Target, toxin YoeB: MQYLPLSDLVTKKIRKYSLQKKFDKQIALLTKNPRHPSLHVELLEPKSEGIYSFRIDRKFRTLFFLRPDTKTIEILNITVHYH

Starting minibinder: MTEKDIREIAQIVFEKLLPKVPGIKGKKEFQSKALKYIAEEIEKRTGIKEPNEELNYAFARIQVKVRAMIEASYQ

A model of the two together, with the target as the first chain:
């Protein structure tokens, strides 16, 4: 499994929130084993749109799209996640 | 933001990109323009510059819809 180059949007958010090390750790886990328990991968509603999230840390999650035919992921956005 | 808003923004952004679609899919400039247009339309409708969780998710949904529209336009 591989991911497309990060957009400027995502890169700027990683820098803004000082997430580089945590993001690198989590994206490496995702590409090896998307079921790794620290990721907390969720398929978001509406499920037909194929948008998932994974945990970066307690506060932040990454939104991503999994292309079914290529097994390539696109990192879409980073967001604060409230409980 | 409503489902109608998401669909409408995706359509507006797709139409703004349409003159540039041939040959530039996946290019950095094209991706930057798409993201810029989405951000502008969200701010225009909401007045919010720092998106909350709901708007960050809406942004991601619009990105996927615009890409699907562009891919369909090649057929």
């Amino acid at each position: 499994m591989q991911y497309l180059p990060l957009s400027d949007l995502v890169t700027k958010k990683i820098r803004k929130y000082s997430l580089q090390k945590k993001f690198d750790k989590q994206i490496a886990l995702l590409t090896k084993n998307p079921r790794h328990p620290s990721l907390h991968v969720e398929l978001l509603e509406p499920k037909s749109e194929g948008i998932y999230s994974f945990r970066i840390d307690r506060k932040f999650r990454t939104l991503f799209f999994l292309r079914p035919d290529t097994k390539t992921i696109e990192i879409l956005n980073i967001t604060v996640h409230y409980h | 933001m409503t489902e109608k808003d998401i669909r409408e923004i995706a359509q507006i952004v797709f139409e703004k990109l349409l003159p540039k679609v041939p040959g530039i899919k996946g290019k950095k400039e094209f991706q930057s323009k798409a993201l810029k247009y989405i951000a502008e339309e969200i701010e225009k409708r909401t007045g919010i510059k720092e998106p909350n969780e709901e708007l960050n998710y809406a942004f991601a949904r619009i990105q996927v819809k615009v890409r699907a529209m562009i891919e369909a336009s090649y057929q």

All structures and binding outcomes here are computed from modelled interfaces, not measured.

N56H+F59R is a probable large impairment to binding. In the starting design, N56 on helix 3 hydrogen-bonds to target K13, N77 and T79, while binder F59 rests against target L9. The candidate has no reliable modelled pose, so neither mutation can be singled out, and the starting design is the current lead.

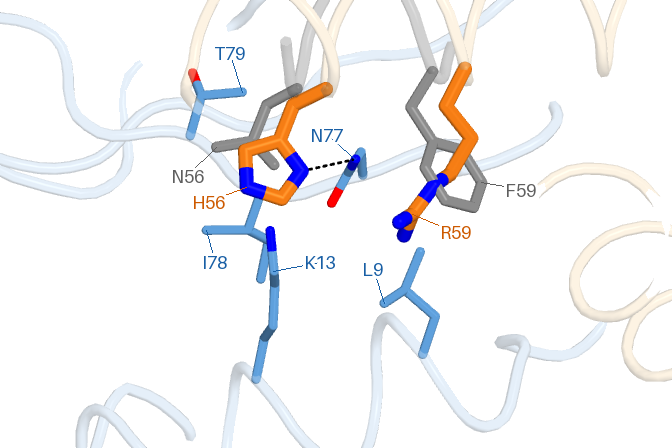
N56H+F59R near target L9, K13, N77 and T79, with old side chains gray, new ones orange and target residues blue. Only one of the repeated predictions is pictured each time, with dashes for its possible hydrogen bonds; the text follows the consensus of the predictions, so the two can differ.

In the E53T+A60V candidate, predicted binding is far weaker than in the current lead. Threonine loses the hydrogen bonds from binder E53, on helix 3, to target H81 and the Y82 backbone. Valine adds target I51 and N77 to alanine's contacts with L63 and L76, but binder N56 and Y57 lose contacts, suggesting that extra bulk may unseat the helix.

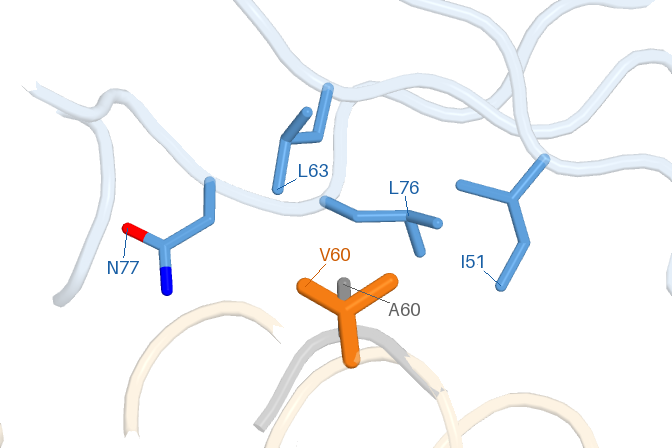
A60V among target I51, L63, L76 and N77.

N56M+E71Q is predicted to underperform the current lead by a wide margin. Methionine lies against target N77 and T79 but cannot reproduce asparagine's hydrogen bonds. Further along helix 3, neutral glutamine gives up the salt bridge to target R67. Either polar loss could contribute.

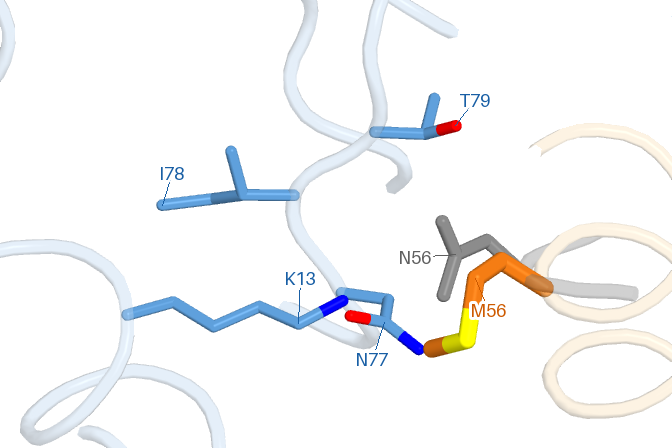
N56M beside target K13, N77 and T79.

E71Y leaves the binder with much lower predicted affinity. The salt bridge to target R67 disappears, and tyrosine finds no stable partner. Binder E50 also loses its salt bridge to target K16, and binder N56 its hydrogen bond to target T79, so the acid at position 71 may help seat the whole helix.

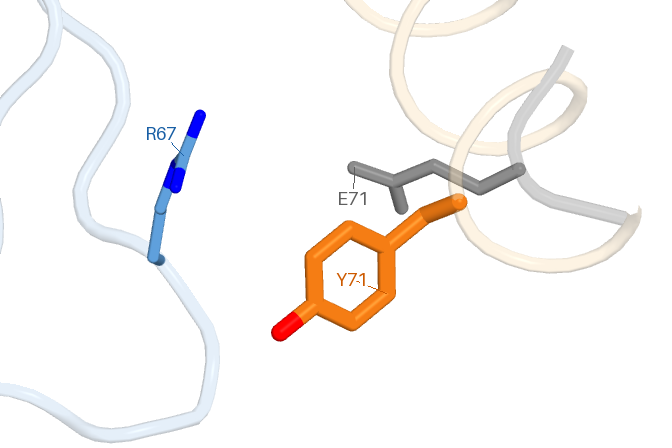
E71Y near target R67.

Modelled binding by E53N+N56W trails far behind that of the current lead. Both mutations replace residues that hydrogen-bond to the target, around H81 and T79. Tryptophan may be too large for the asparagine site, but no dependable pose is available to show this.

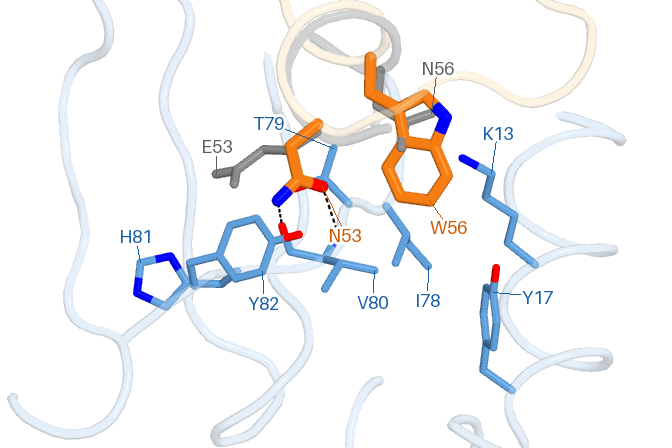
E53N+N56W near target K13, T79, H81 and Y82.

L35Q is a probable improvement in binding and becomes the current lead. Leucine on helix 2 only grazes target S7 and L9, whereas glutamine hydrogen-bonds to S7 and packs against L9. An amide on a flexible stem appears to suit this partly polar, partly hydrophobic patch.

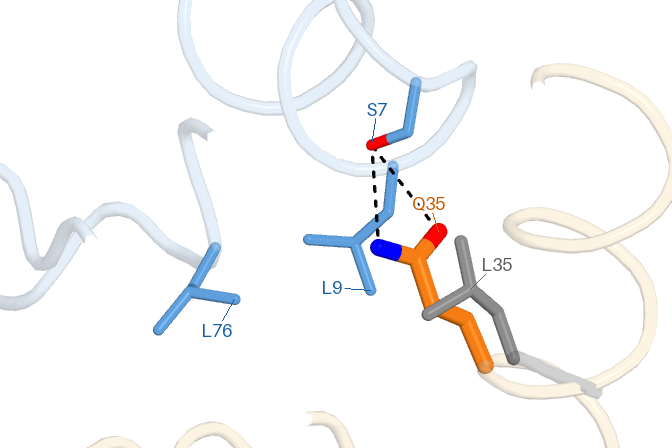
L35Q beside target S7, L9 and L76.

With K28L+R61A, the computed association is weaker than in the current lead. Leucine on helix 2 loses the salt bridge to target D8. Alanine on helix 3 loses both the bridge to target E49 and arginine's packing against target P46 and I51. Each mutation thus removes a positive partner from an acidic site.

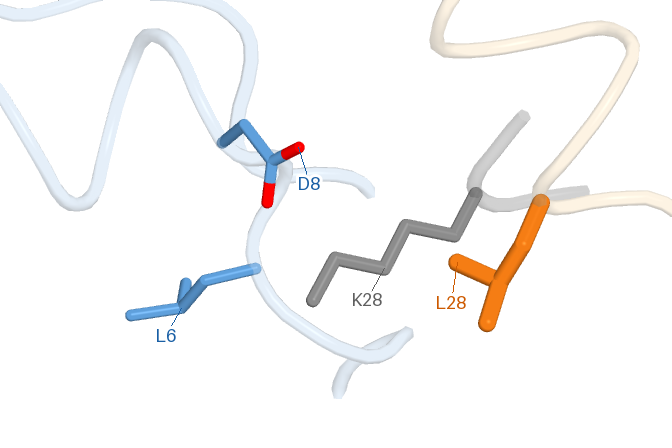
K28L near target L6 and D8.

R61Y+R67V is expected to greatly underperform the current lead. It removes the helix 3 arginines that pair with target E49 and E74. Although binder R67 sits close to the like-charged target R67, any relief of repulsion appears insufficient. The candidate cannot be placed with confidence, leaving its contacts unknown.

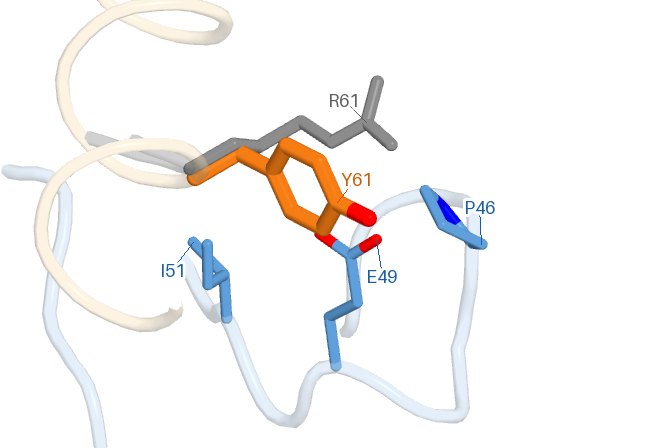
R61Y laid onto the earlier design's pose, near target P46, E49 and I51.

K27E+V64K makes the binder grip more tightly in the model, and both mutations join the current lead. On helix 2, glutamate packs against target L4 and P5, where lysine only skimmed L4. On helix 3, the new lysine keeps valine's contacts with target I51 and F65, gives up L76 and hydrogen-bonds to the E49 backbone. Its hydrocarbon stem and amino tip plausibly satisfy both kinds of surface. Binder Q31 and S32 also gain contacts.

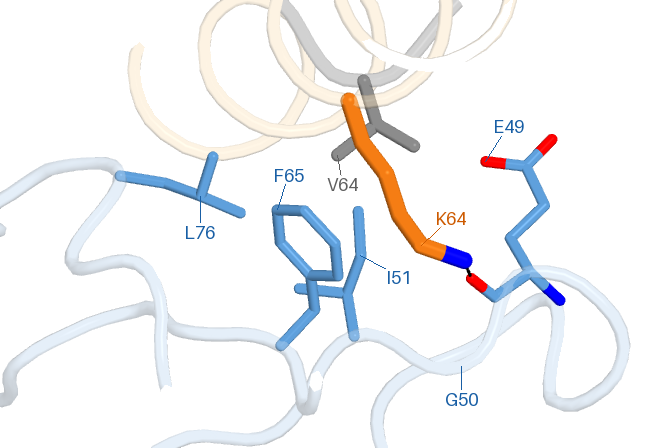
V64K among target E49, I51, F65 and L76.

Predicted binding by Q31D+E53F falls short of the current lead's. On helix 2, aspartate loses glutamine's hydrogen bond to the target P5 backbone and puts negative charge near target E74. Phenylalanine trades the hydrogen bonds to target H81 and Y82 for packing against T79 and Y82. Repulsion and lost polar contacts may both matter.

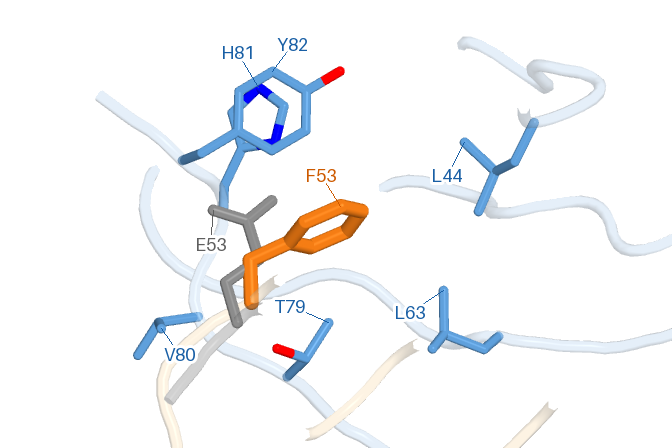
E53F near target T79, H81 and Y82.

E53R+Y57G probably impairs binding severely. Arginine still lies against target H81 but lacks glutamate's hydrogen bonds. Glycine removes the ring that covered target L44 and L63, and its flexibility may also destabilize helix 3.

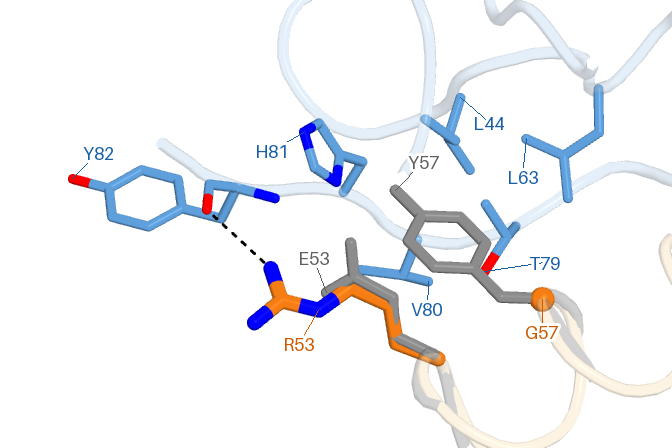
E53R+Y57G near target L44, L63, H81 and Y82.

In the N56D+A60T candidate, modelled binding is weaker than in the current lead. Aspartate forms a salt bridge with target K13 but loses the hydrogen bonds to N77 and T79, perhaps because it lacks asparagine's amide donor. Threonine retains packing against target L63 and L76 and hydrogen-bonds to N77, yet binder E53 loses its hydrogen bond to target H81.

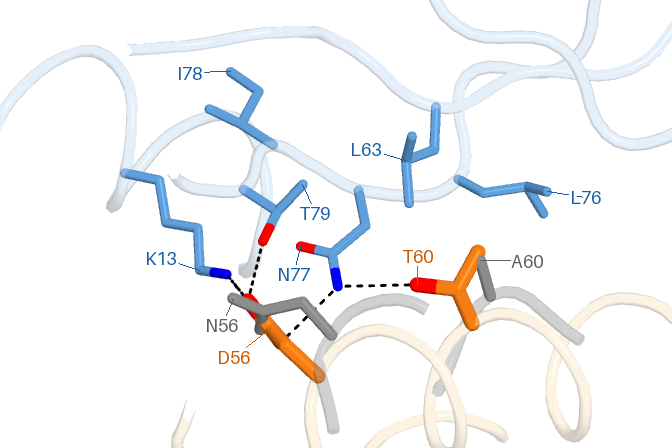
N56D+A60T among target K13, L63, L76, N77 and T79.

K64Q underperforms the current lead in predicted binding. Glutamine keeps contact with target F65 but loses the I51 packing and the hydrogen bond to the E49 backbone. This lone change suggests that lysine's reach or charge is useful here.

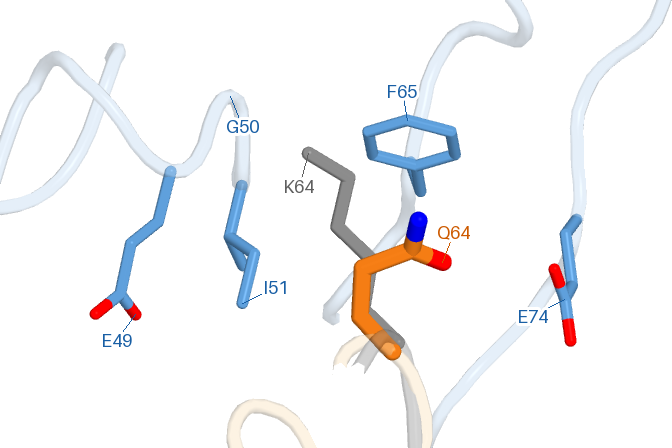
K64Q near target E49, I51 and F65.

K64N loosens the binder's predicted hold on the target. Asparagine preserves the hydrogen bond to the target E49 backbone and the F65 contact, so that bond alone appears insufficient. Like glutamine, it lacks a positive charge and fails to pack against target I51. Lysine stays.

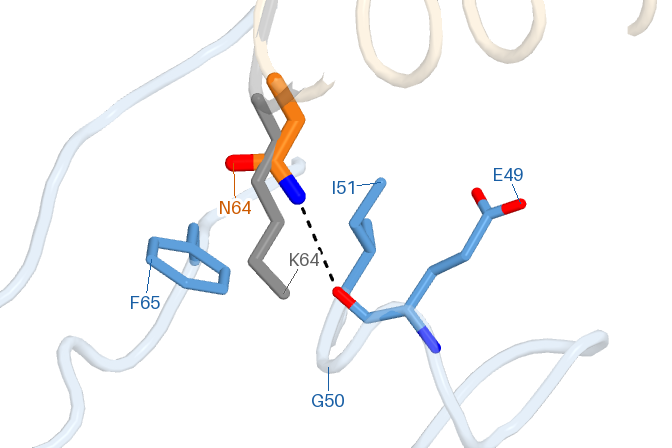
K64N near target E49, G50, I51 and F65.

Computed binding by Y57I+F59A surpasses that of the current lead, and both helix 3 mutations are carried forward. Isoleucine keeps tyrosine's contact with target L44 but not L63. Alanine gives up phenylalanine's packing against target L9 and merely brushes N77. The contacts, mostly losses, do not explain the gain.

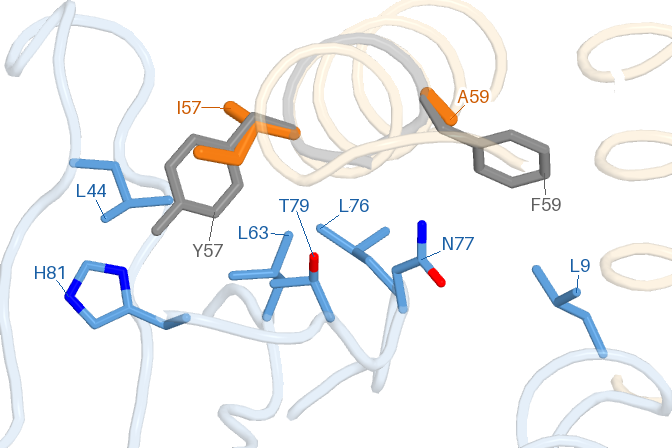
Y57I+F59A near target L9, L44, L63 and N77.

S32L+R67M is a probable major setback for binding. On helix 2, leucine still touches target D8 but cannot make serine's hydrogen bonds to its side chain and backbone. Methionine loses the salt bridge to target E74 without finding a lasting contact, and binder K28 loses its bridge to target D8. Neither mutation is kept.

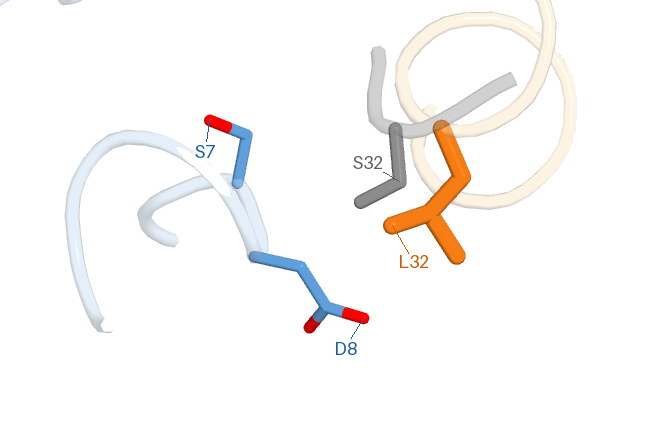
S32L beside target S7 and D8.

The best design overall carries K27E+L35Q+Y57I+F59A+V64K. It has a confidently modelled interface and is predicted to bind far better than the starting design.

Its sequence: MTEKDIREIAQIVFEKLLPKVPGIKGEKEFQSKAQKYIAEEIEKRTGIKEPNEELNIAAARIQKKVRAMIEASYQ

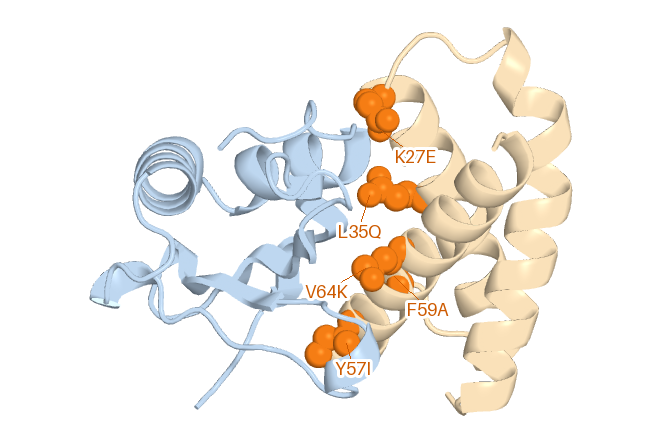
The final complex, with the target pale blue, the binder pale orange and side chains that differ from the start as orange spheres.

The predictions favor a binder that meets YoeB with helices 2 and 3. On helix 3, they favor hydrogen bonding from E53 to target H81 and from N56 to target K13, N77 and T79, a small A60 against target L63 and L76, and a long, positive K64 across target I51 and F65. Binder R61, R67 and E71 complement the charges of target E49, E74 and R67, respectively. Hydrophobic I57 and small A59 are preferred, as a pair, to the binder's original aromatics. On helix 2, the favored set is polar Q35 beside target S7, K28 and S32 at target D8, and E27 against target L4 and P5.

The predictions disfavor removing salt bridges, replacing hydrogen-bonding side chains with hydrophobic ones, an acid at binder position 31 and glycine at 57. Only the preferences at binder positions 35, 64 and 71 rest on single mutations; the others are inferred from paired changes.